The target was a putative neutral zinc metallopeptidase from Anaerococcus tetradius, possibly a single domain of it: MQLLQRWRSDFTLAYVLAHEVGHHVQNQLGIIKQTSELRKKLSVTDYNRVSVAKELQADYFAGLFAYYLKEKGYLEAGDIEEAMNVASTIGDDRIQEMARRNVYVDSFTHGSSEQIKEAFELGFKYHDINHSMKFFDDL

The starting design was a 64-residue minibinder: SEEVEEIIRNLRAIAEAMKELPRELFGELGDPEAGENLVEAVEEAAEDMVEEIIEEAEEEEANQ

Predicted starting complex, target first:
């Protein structure tokens, strides 16, 4: 596997960074504490659904950050479409990495590539905190 | 390696550009302290990525 090739893309670097910063946003909002307490009470299968929601919310925040970058003049319209494609690709890479480590399907923590792309699009569209909570609505 | 160093420089430049966003987002929410905490978190997340990139590069060299 050529691990370094994906890091040559500035949009991949930006997306991965923004996703991880999204987890820090979740920490500031108290979400990390709440999900950690649920981990103690839920079955592995039920908690995997919470984990997927948490990861999709981080992808939402990546879209929110992309919106602010565009508004500040750092991104153009073509850059946003490329960022959505990167989001889909990152989801596929994470699923494949889990398969290489023999992780079972019911332990997926990141959602499908389509869900990841949709989460990014919603973050870009709404660019607020309130709409980011939708991923937890049916848990 | 020179390629790894270039990737790291690019990542750090992106992180620097992103530091203003948490200030604006949480300033709008009325929580500027959270905004400043997140500015530090951008740098921490970028440095965590730097470590991961270096480990991946070292793994590729070890497997050659």
């Amino acid at each position: 596997m050529q691990l370094l090739q994906r890091w040559r893309s500035d949009f991949t670097l930006a997306y991965v960074l923004a996703h991880e910063v999204g987890h820090h946003v979740q920490n500031q909002l108290g979400i990390i504490k709440q999900t950690s307490e649920l981990r103690k009470k839920l079955s592995v299968t039920d908690y995997n659904r919470v984990s997927v929601a948490k990861e999709l919310q981080a992808d939402y925040f990546a879209g929110l950050f992309a919106y602010y970058l565009k508004e500040k003049g750092y991104l153009e319209a073509g850059d946003i479409e490329e960022a959505m494609n990167v989001a889909s690709t990152i989801g596929d890479d994470r699923i494949q990495e889990m398969a290489r480590r023999n992780v079972y399907v019911d332990s997926f923590t990141h959602g499908s590539s389509e869900q990841i792309k949709e989460a990014f699009e919603l973050g870009f569209k709404y660019h607020d905190i309130n709409h980011s909570m939708k991923f937890f609505d049916d848990l | 390696s020179e390629e790894v160093e270039e990737i790291i420089r690019n990542l750090r430049a992106i992180a620097e550009a992103m530091k203003e966003l948490p200030r604006e987002l949480f300033g709008e929410l009325g929580d500027p302290e959270a905004g400043e905490n997140l500015v530090e978190a951008v740098e921490e997340a970028a440095e965590d990525m730097v470590e991961e990139i270096i480990e991946e590069a070292e793994e590729e060299e070890a497997n050659q």

The site was largely helical and hydrophobic, running from the target's Trp7 past Leu13, Leu17 and Val21 to Phe65 and Tyr68. The binder laid two helices across it, with Ile7, Leu11, Ile14, Met18 and Leu21 reaching in from the first, and Leu38, Val42, Met49 and Ile53 from the second. Its Glu3, Glu24 and Glu56 formed salt bridges with the target's Arg8, Lys72 and Arg6, respectively.

All structures and binding effects described here were computed, not measured. Each mutant was made from, and compared with, the best design so far, called the reference.

The first mutant changed glutamate 24 to asparagine, leucine 38 to histidine and alanine 46 to arginine, and computed binding went down sharply. Glu24 had paired with the target's Lys72, Leu38 had rested against its His24, Val25 and Gln28, and Ala46 had grazed its Leu17. No reliable pose emerged. The lost charge, the more polar histidine or the bulky arginine could each have been responsible.

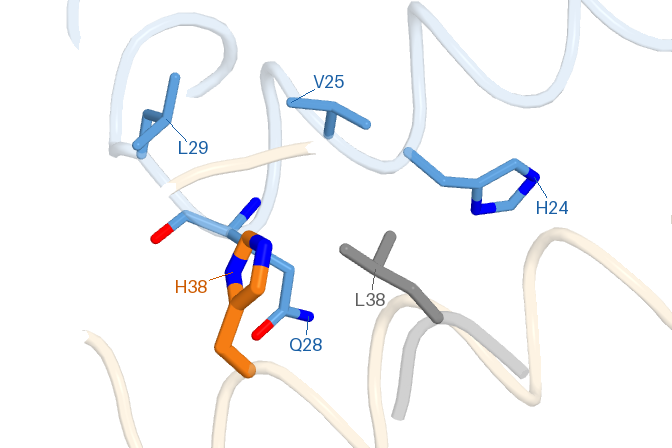
Leucine 38 to histidine is overlaid on the reference pose, with the old side chain gray, the new one orange and the target's His24, Val25, Gln28 and Leu29 blue. Throughout, dashed lines are the polar contacts of just the one model drawn; the discussion ignores those that don't recur across predictions.

With alanine 17 to valine, in the first helix, the modelled interaction got stronger. Alanine had made no lasting contact, whereas valine reached the target's Tyr74. Its two extra methyl groups probably extended the hydrophobic interface to that ring. This mutant became the reference.

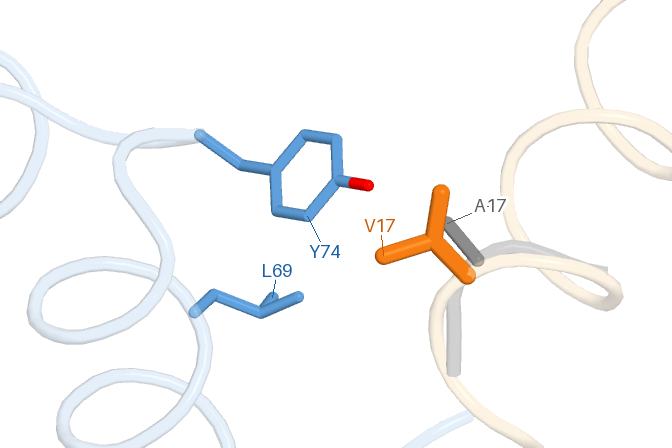
Alanine 17 to valine is shown beside the target's Leu69 and Tyr74.

Combining methionine 18 to lysine, leucine 21 to phenylalanine and glutamate 56 to tryptophan made the design far less likely to bind, by the model. Met18 had lain against the target's Leu17, Ala18 and Phe65, and Leu21 against its Phe65, Tyr68 and Leu69, while Glu56 had bonded to its Arg6 and Trp7. The mutant could not be placed with confidence. Burying a lysine is usually costly, but the two large rings might also have interfered.

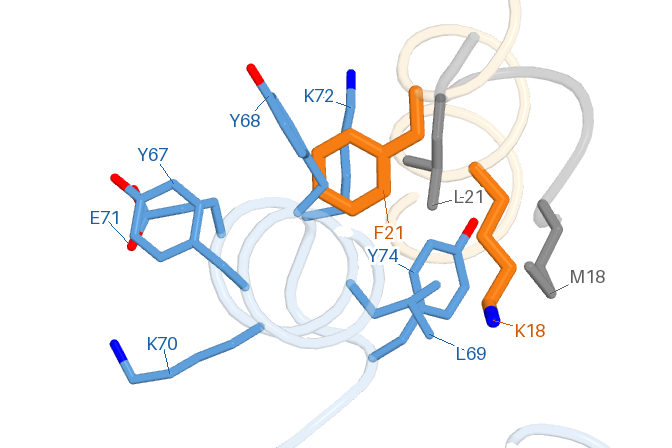
Methionine 18 to lysine and leucine 21 to phenylalanine are overlaid on the reference pose near the target's Tyr68, Leu69, Lys72 and Tyr74.

Leucine 25 to glutamine, late in the first helix, left the modelled interaction much weaker. The leucine had touched the target's Leu64, and without it no dependable pose was found. Glutamine is similar in size but polar, which suggested that this spot needed a hydrophobic side chain.

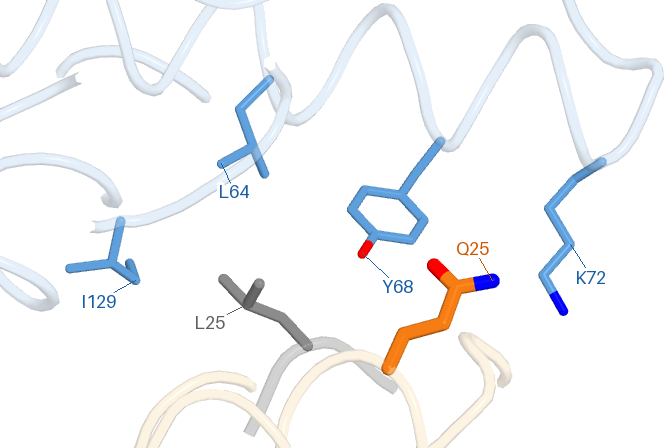
Leucine 25 to glutamine is overlaid on the reference pose beside the target's Leu64, Tyr68, Lys72 and Ile129.

After alanine 45 to glycine, in the second helix, computed binding went down. Alanine had brushed the target's Leu17, Glu20 and Val21, and glycine kept only the light touch on Leu17. Although the binder's Leu29 gained contact with the target's Ile129, losing a methyl group and loosening the helix probably cost more.

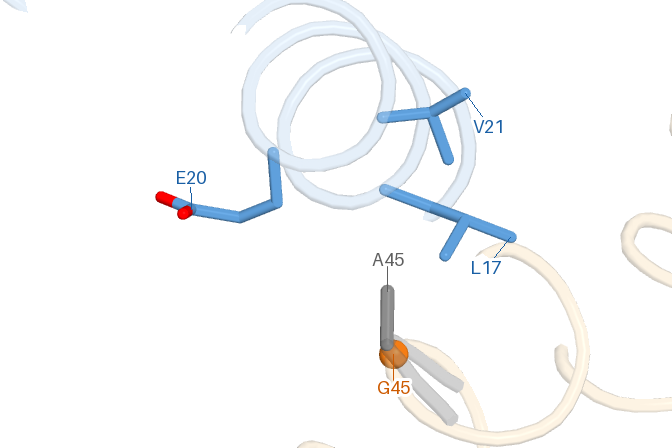
Alanine 45 to glycine is shown with the target's Leu17, Glu20 and Val21.

Changing alanine 34 to leucine weakened the modelled interaction. From the start of the second helix, leucine met the target's Gln28 more fully, and some contacts formed elsewhere. However, the binder's Leu38 lost the target's His24 and Gln28, and the binder's Phe26 lost the target's Val25. The larger side chain may have displaced its neighbours.

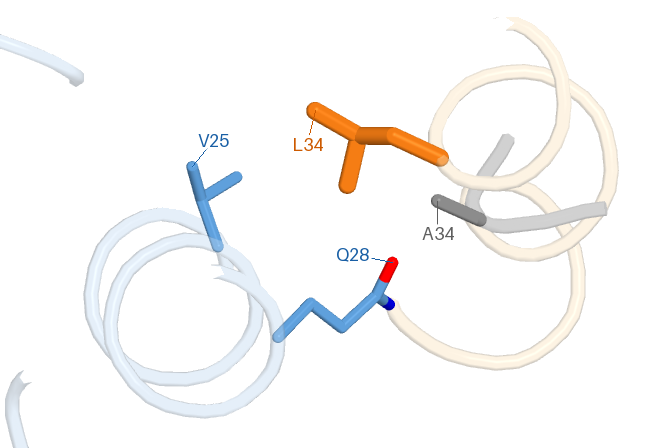
Alanine 34 to leucine appears beside the target's Val25 and Gln28.

Glutamate 56 to isoleucine, further along that helix, made binding less likely in the model. Glutamate had formed a salt bridge with the target's Arg6 and a hydrogen bond with its Trp7. Isoleucine could make neither and leaned on the target's Leu3 and Leu4 instead, while the binder's Glu60 lost a hydrogen bond to the target's Gln2 backbone. The new nonpolar contacts apparently did not repay these losses.

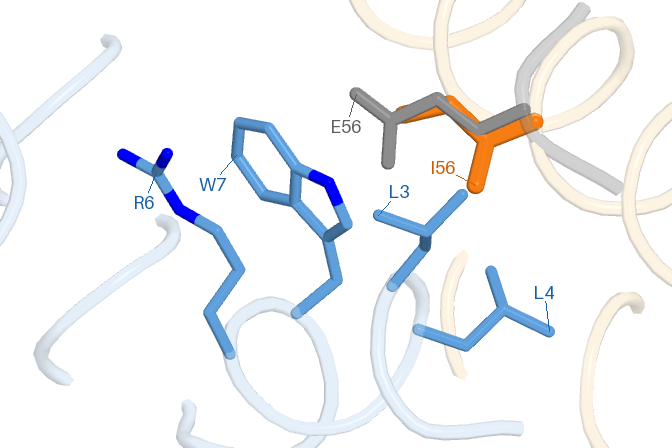
Glutamate 56 to isoleucine is shown among the target's Leu3, Leu4, Arg6 and Trp7.

The next mutant carried glutamate 3 to tyrosine, alanine 46 to leucine and glutamate 59 to alanine, and its computed binding fell. Tyr3 lay against the target's Arg8 without the former salt bridge, Leu46 still only grazed its Leu17, and Ala59 gave up a faint touch on its Leu3. Other contacts shifted both ways. The missing charge pair was a plausible cause, though no substitution was tested alone.

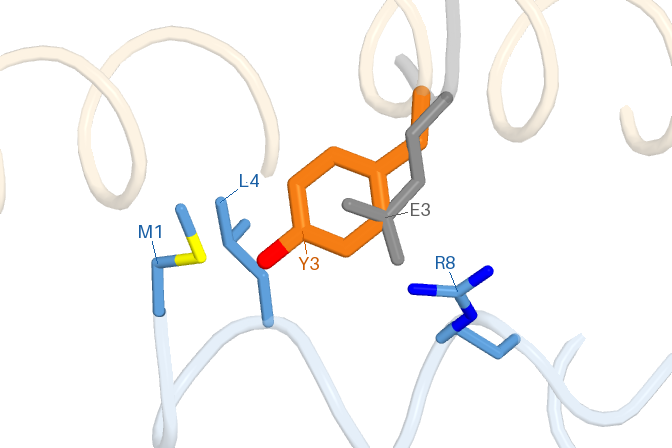
Glutamate 3 to tyrosine is shown with the target's Met1, Leu4 and Arg8.

With leucine 21 to alanine, in the first helix, computed binding went up. Of the target's Phe65, Tyr68 and Leu69, alanine kept only Phe65, and the binder's Phe26 lost the target's Val25. Yet the binder's Met18, Glu24 and Leu25 gained packing against the target's Ala14, Lys72 and Tyr68, respectively. A smaller side chain may have let the helix settle more snugly. This mutant, retaining Val17, became the reference.

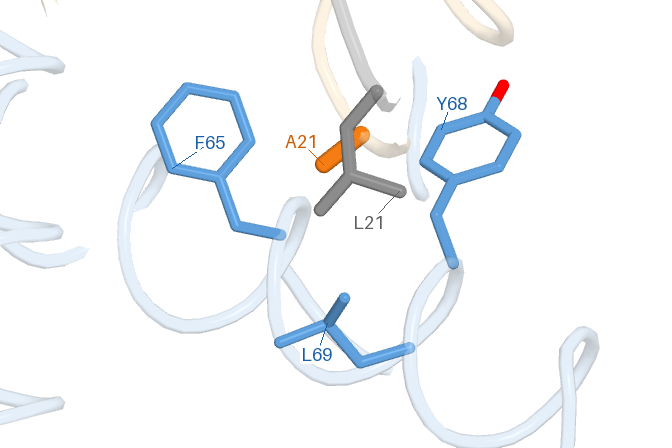
Leucine 21 to alanine appears against the target's Phe65, Tyr68 and Leu69.

Leucine 25 to arginine made the design much less likely to bind, by the model. Leucine had by now been nestled among the target's Leu64, Tyr68 and Ile129, and the mutant had no trustworthy pose. As with glutamine, the likely problem was a water-loving group facing a hydrophobic patch.

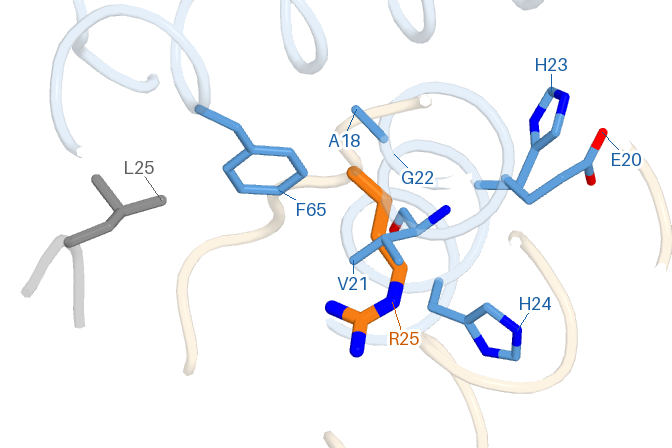
Leucine 25 to arginine is overlaid on the reference pose, with target residues including Ala18, Val21, His24 and Phe65.

Changing leucine 11 to tyrosine, midway along the first helix, greatly weakened the modelled interaction. Tyrosine kept the contact with the target's Leu13 and added its Leu17, and the binder's Phe26 regained the target's Val25. But the binder's Ile7 and Met49 both lost the target's Leu13, and Met18 lost the target's Ala14. The ring may have wedged apart a closely fitted core.

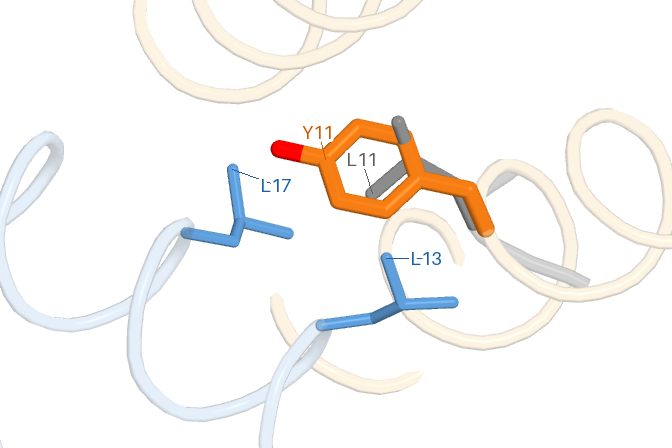
Leucine 11 to tyrosine is shown beside the target's Leu13 and Leu17.

Glutamate 28 to methionine, near the end of the first helix, left computed binding about the same. Glutamate had both touched and hydrogen-bonded to the target's Tyr68. Methionine kept only the packing, so the bond seemed dispensable.

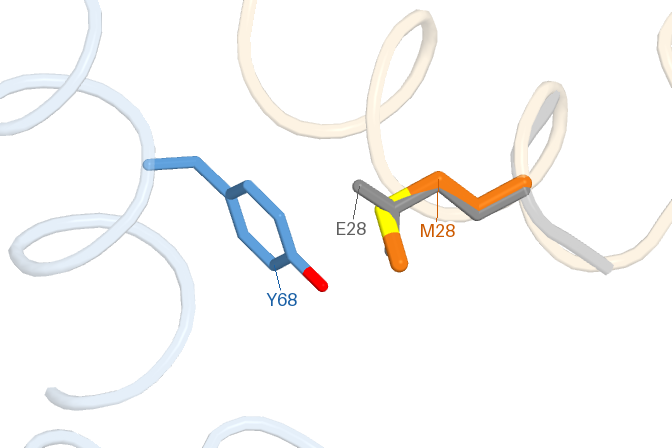
Glutamate 28 to methionine is shown with the target's Tyr68.

Glutamate 28 to glutamine also made little difference to the modelled interaction. The amide preserved both the packing and the hydrogen bond with the target's Tyr68, suggesting that the negative charge mattered little. Neither substitution at this position was kept.

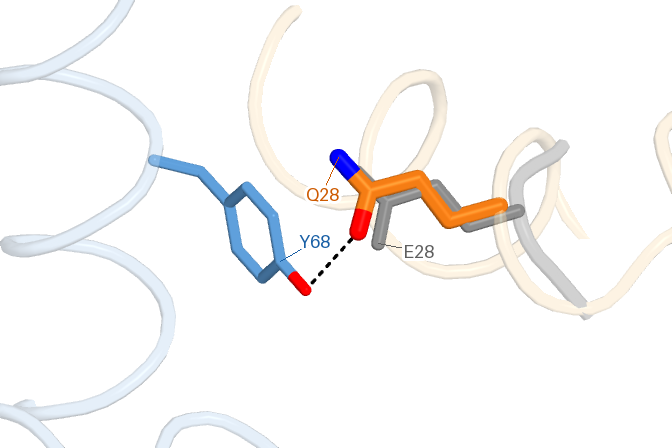
Glutamate 28 to glutamine appears next to the target's Tyr68.

With leucine 29 to glutamine, the design was about as likely to bind as before, by the model. Leucine had only skimmed the target's Ile129, while glutamine made fuller contact, joined by the binder's Phe26. This position apparently tolerated a polar group, but the reference stayed as it was.

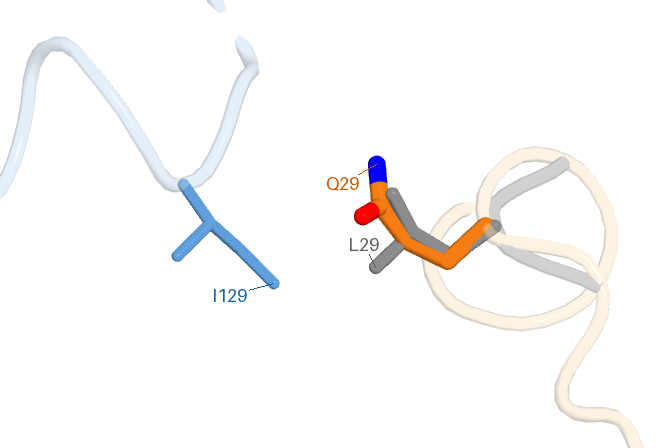
Leucine 29 to glutamine is shown beside the target's Ile129.

Serine 1 to asparagine left computed binding essentially unchanged and was not kept. Neither residue, at the binder's amino terminus, made lasting contact with the target.

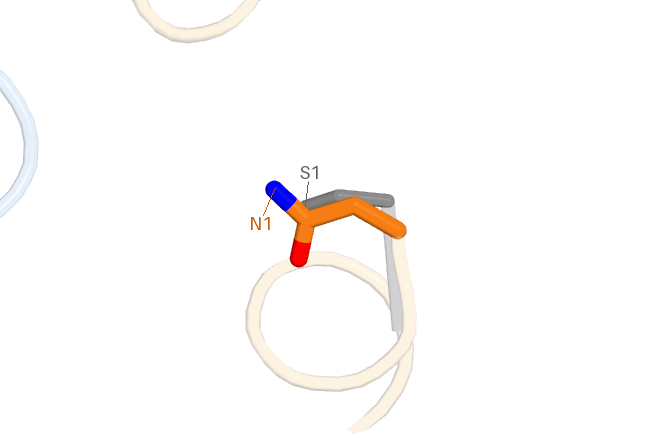
Serine 1 to asparagine is shown with no target residue near enough to draw.

Together, glutamate 28 to isoleucine, valine 39 to alanine and glutamate 60 to tyrosine strengthened the modelled interaction. Ile28 stayed against the target's Tyr68 without the hydrogen bond, and position 39 had no steady contact before or after. Glu60 had touched the target's Met1 and bonded to its backbone, whereas Tyr60 rested on its Leu3. The binder's Phe26 also gained the target's Val25 and Gln28. Added nonpolar packing at both ends of the interface may have helped, but the credit could not be divided. All three were kept.

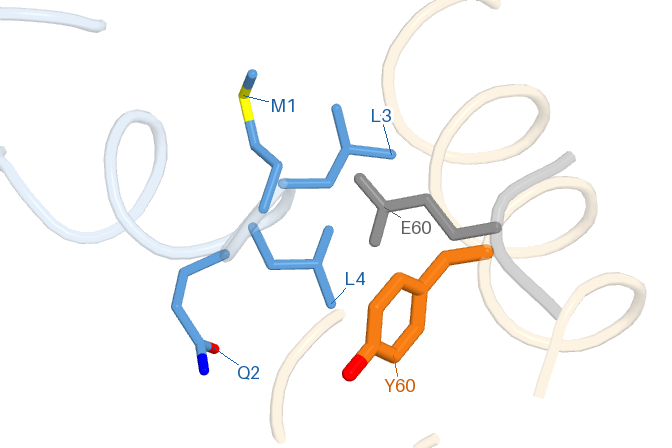
Glutamate 60 to tyrosine is shown with the target's Met1, Gln2, Leu3 and Leu4.

That mutant was the best overall, carrying Val17, Ala21, Ile28, Ala39 and Tyr60. Its interface was confidently predicted, and its computed binding was far above that of the starting design.

Its sequence was: SEEVEEIIRNLRAIAEVMKEAPRELFGILGDPEAGENLAEAVEEAAEDMVEEIIEEAEEYEANQ

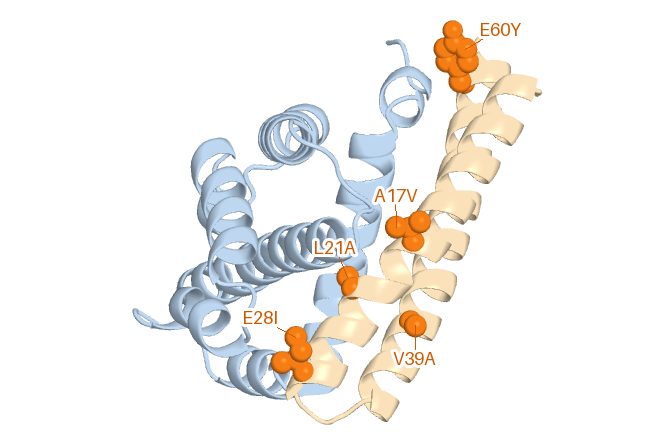
The final complex is shown with the target pale blue, the binder pale orange and the side chains that differ from the start as orange spheres.

Against this target, the predictions favored a closely fitted hydrophobic face. The binder's Ile7, Leu11, Ile14, Met18, Val42, Met49 and Ile53 covered the target's surface from Trp7 to Val21, and Leu38 continued onto its His24, Val25 and Gln28, though most of these were never tested singly. The preferred binder residues included leucine at 11 and 25, valine at 17 to reach the target's Tyr74, and alanine at 21, 34 and 45. Around that face, the favored design kept glutamates at 3, 24 and 56 opposite the target's positive charges, with the clearest evidence at 56. Binder positions 1, 28 and 29 were tolerant, and Ile28, Ala39 and Tyr60 were supported only as a set. The predictions argued against polar or charged side chains at 25, an aromatic tyrosine at 11, extra bulk at 21 or 34, glycine at 45, and trading the polar bonds at 56 for hydrophobic contact.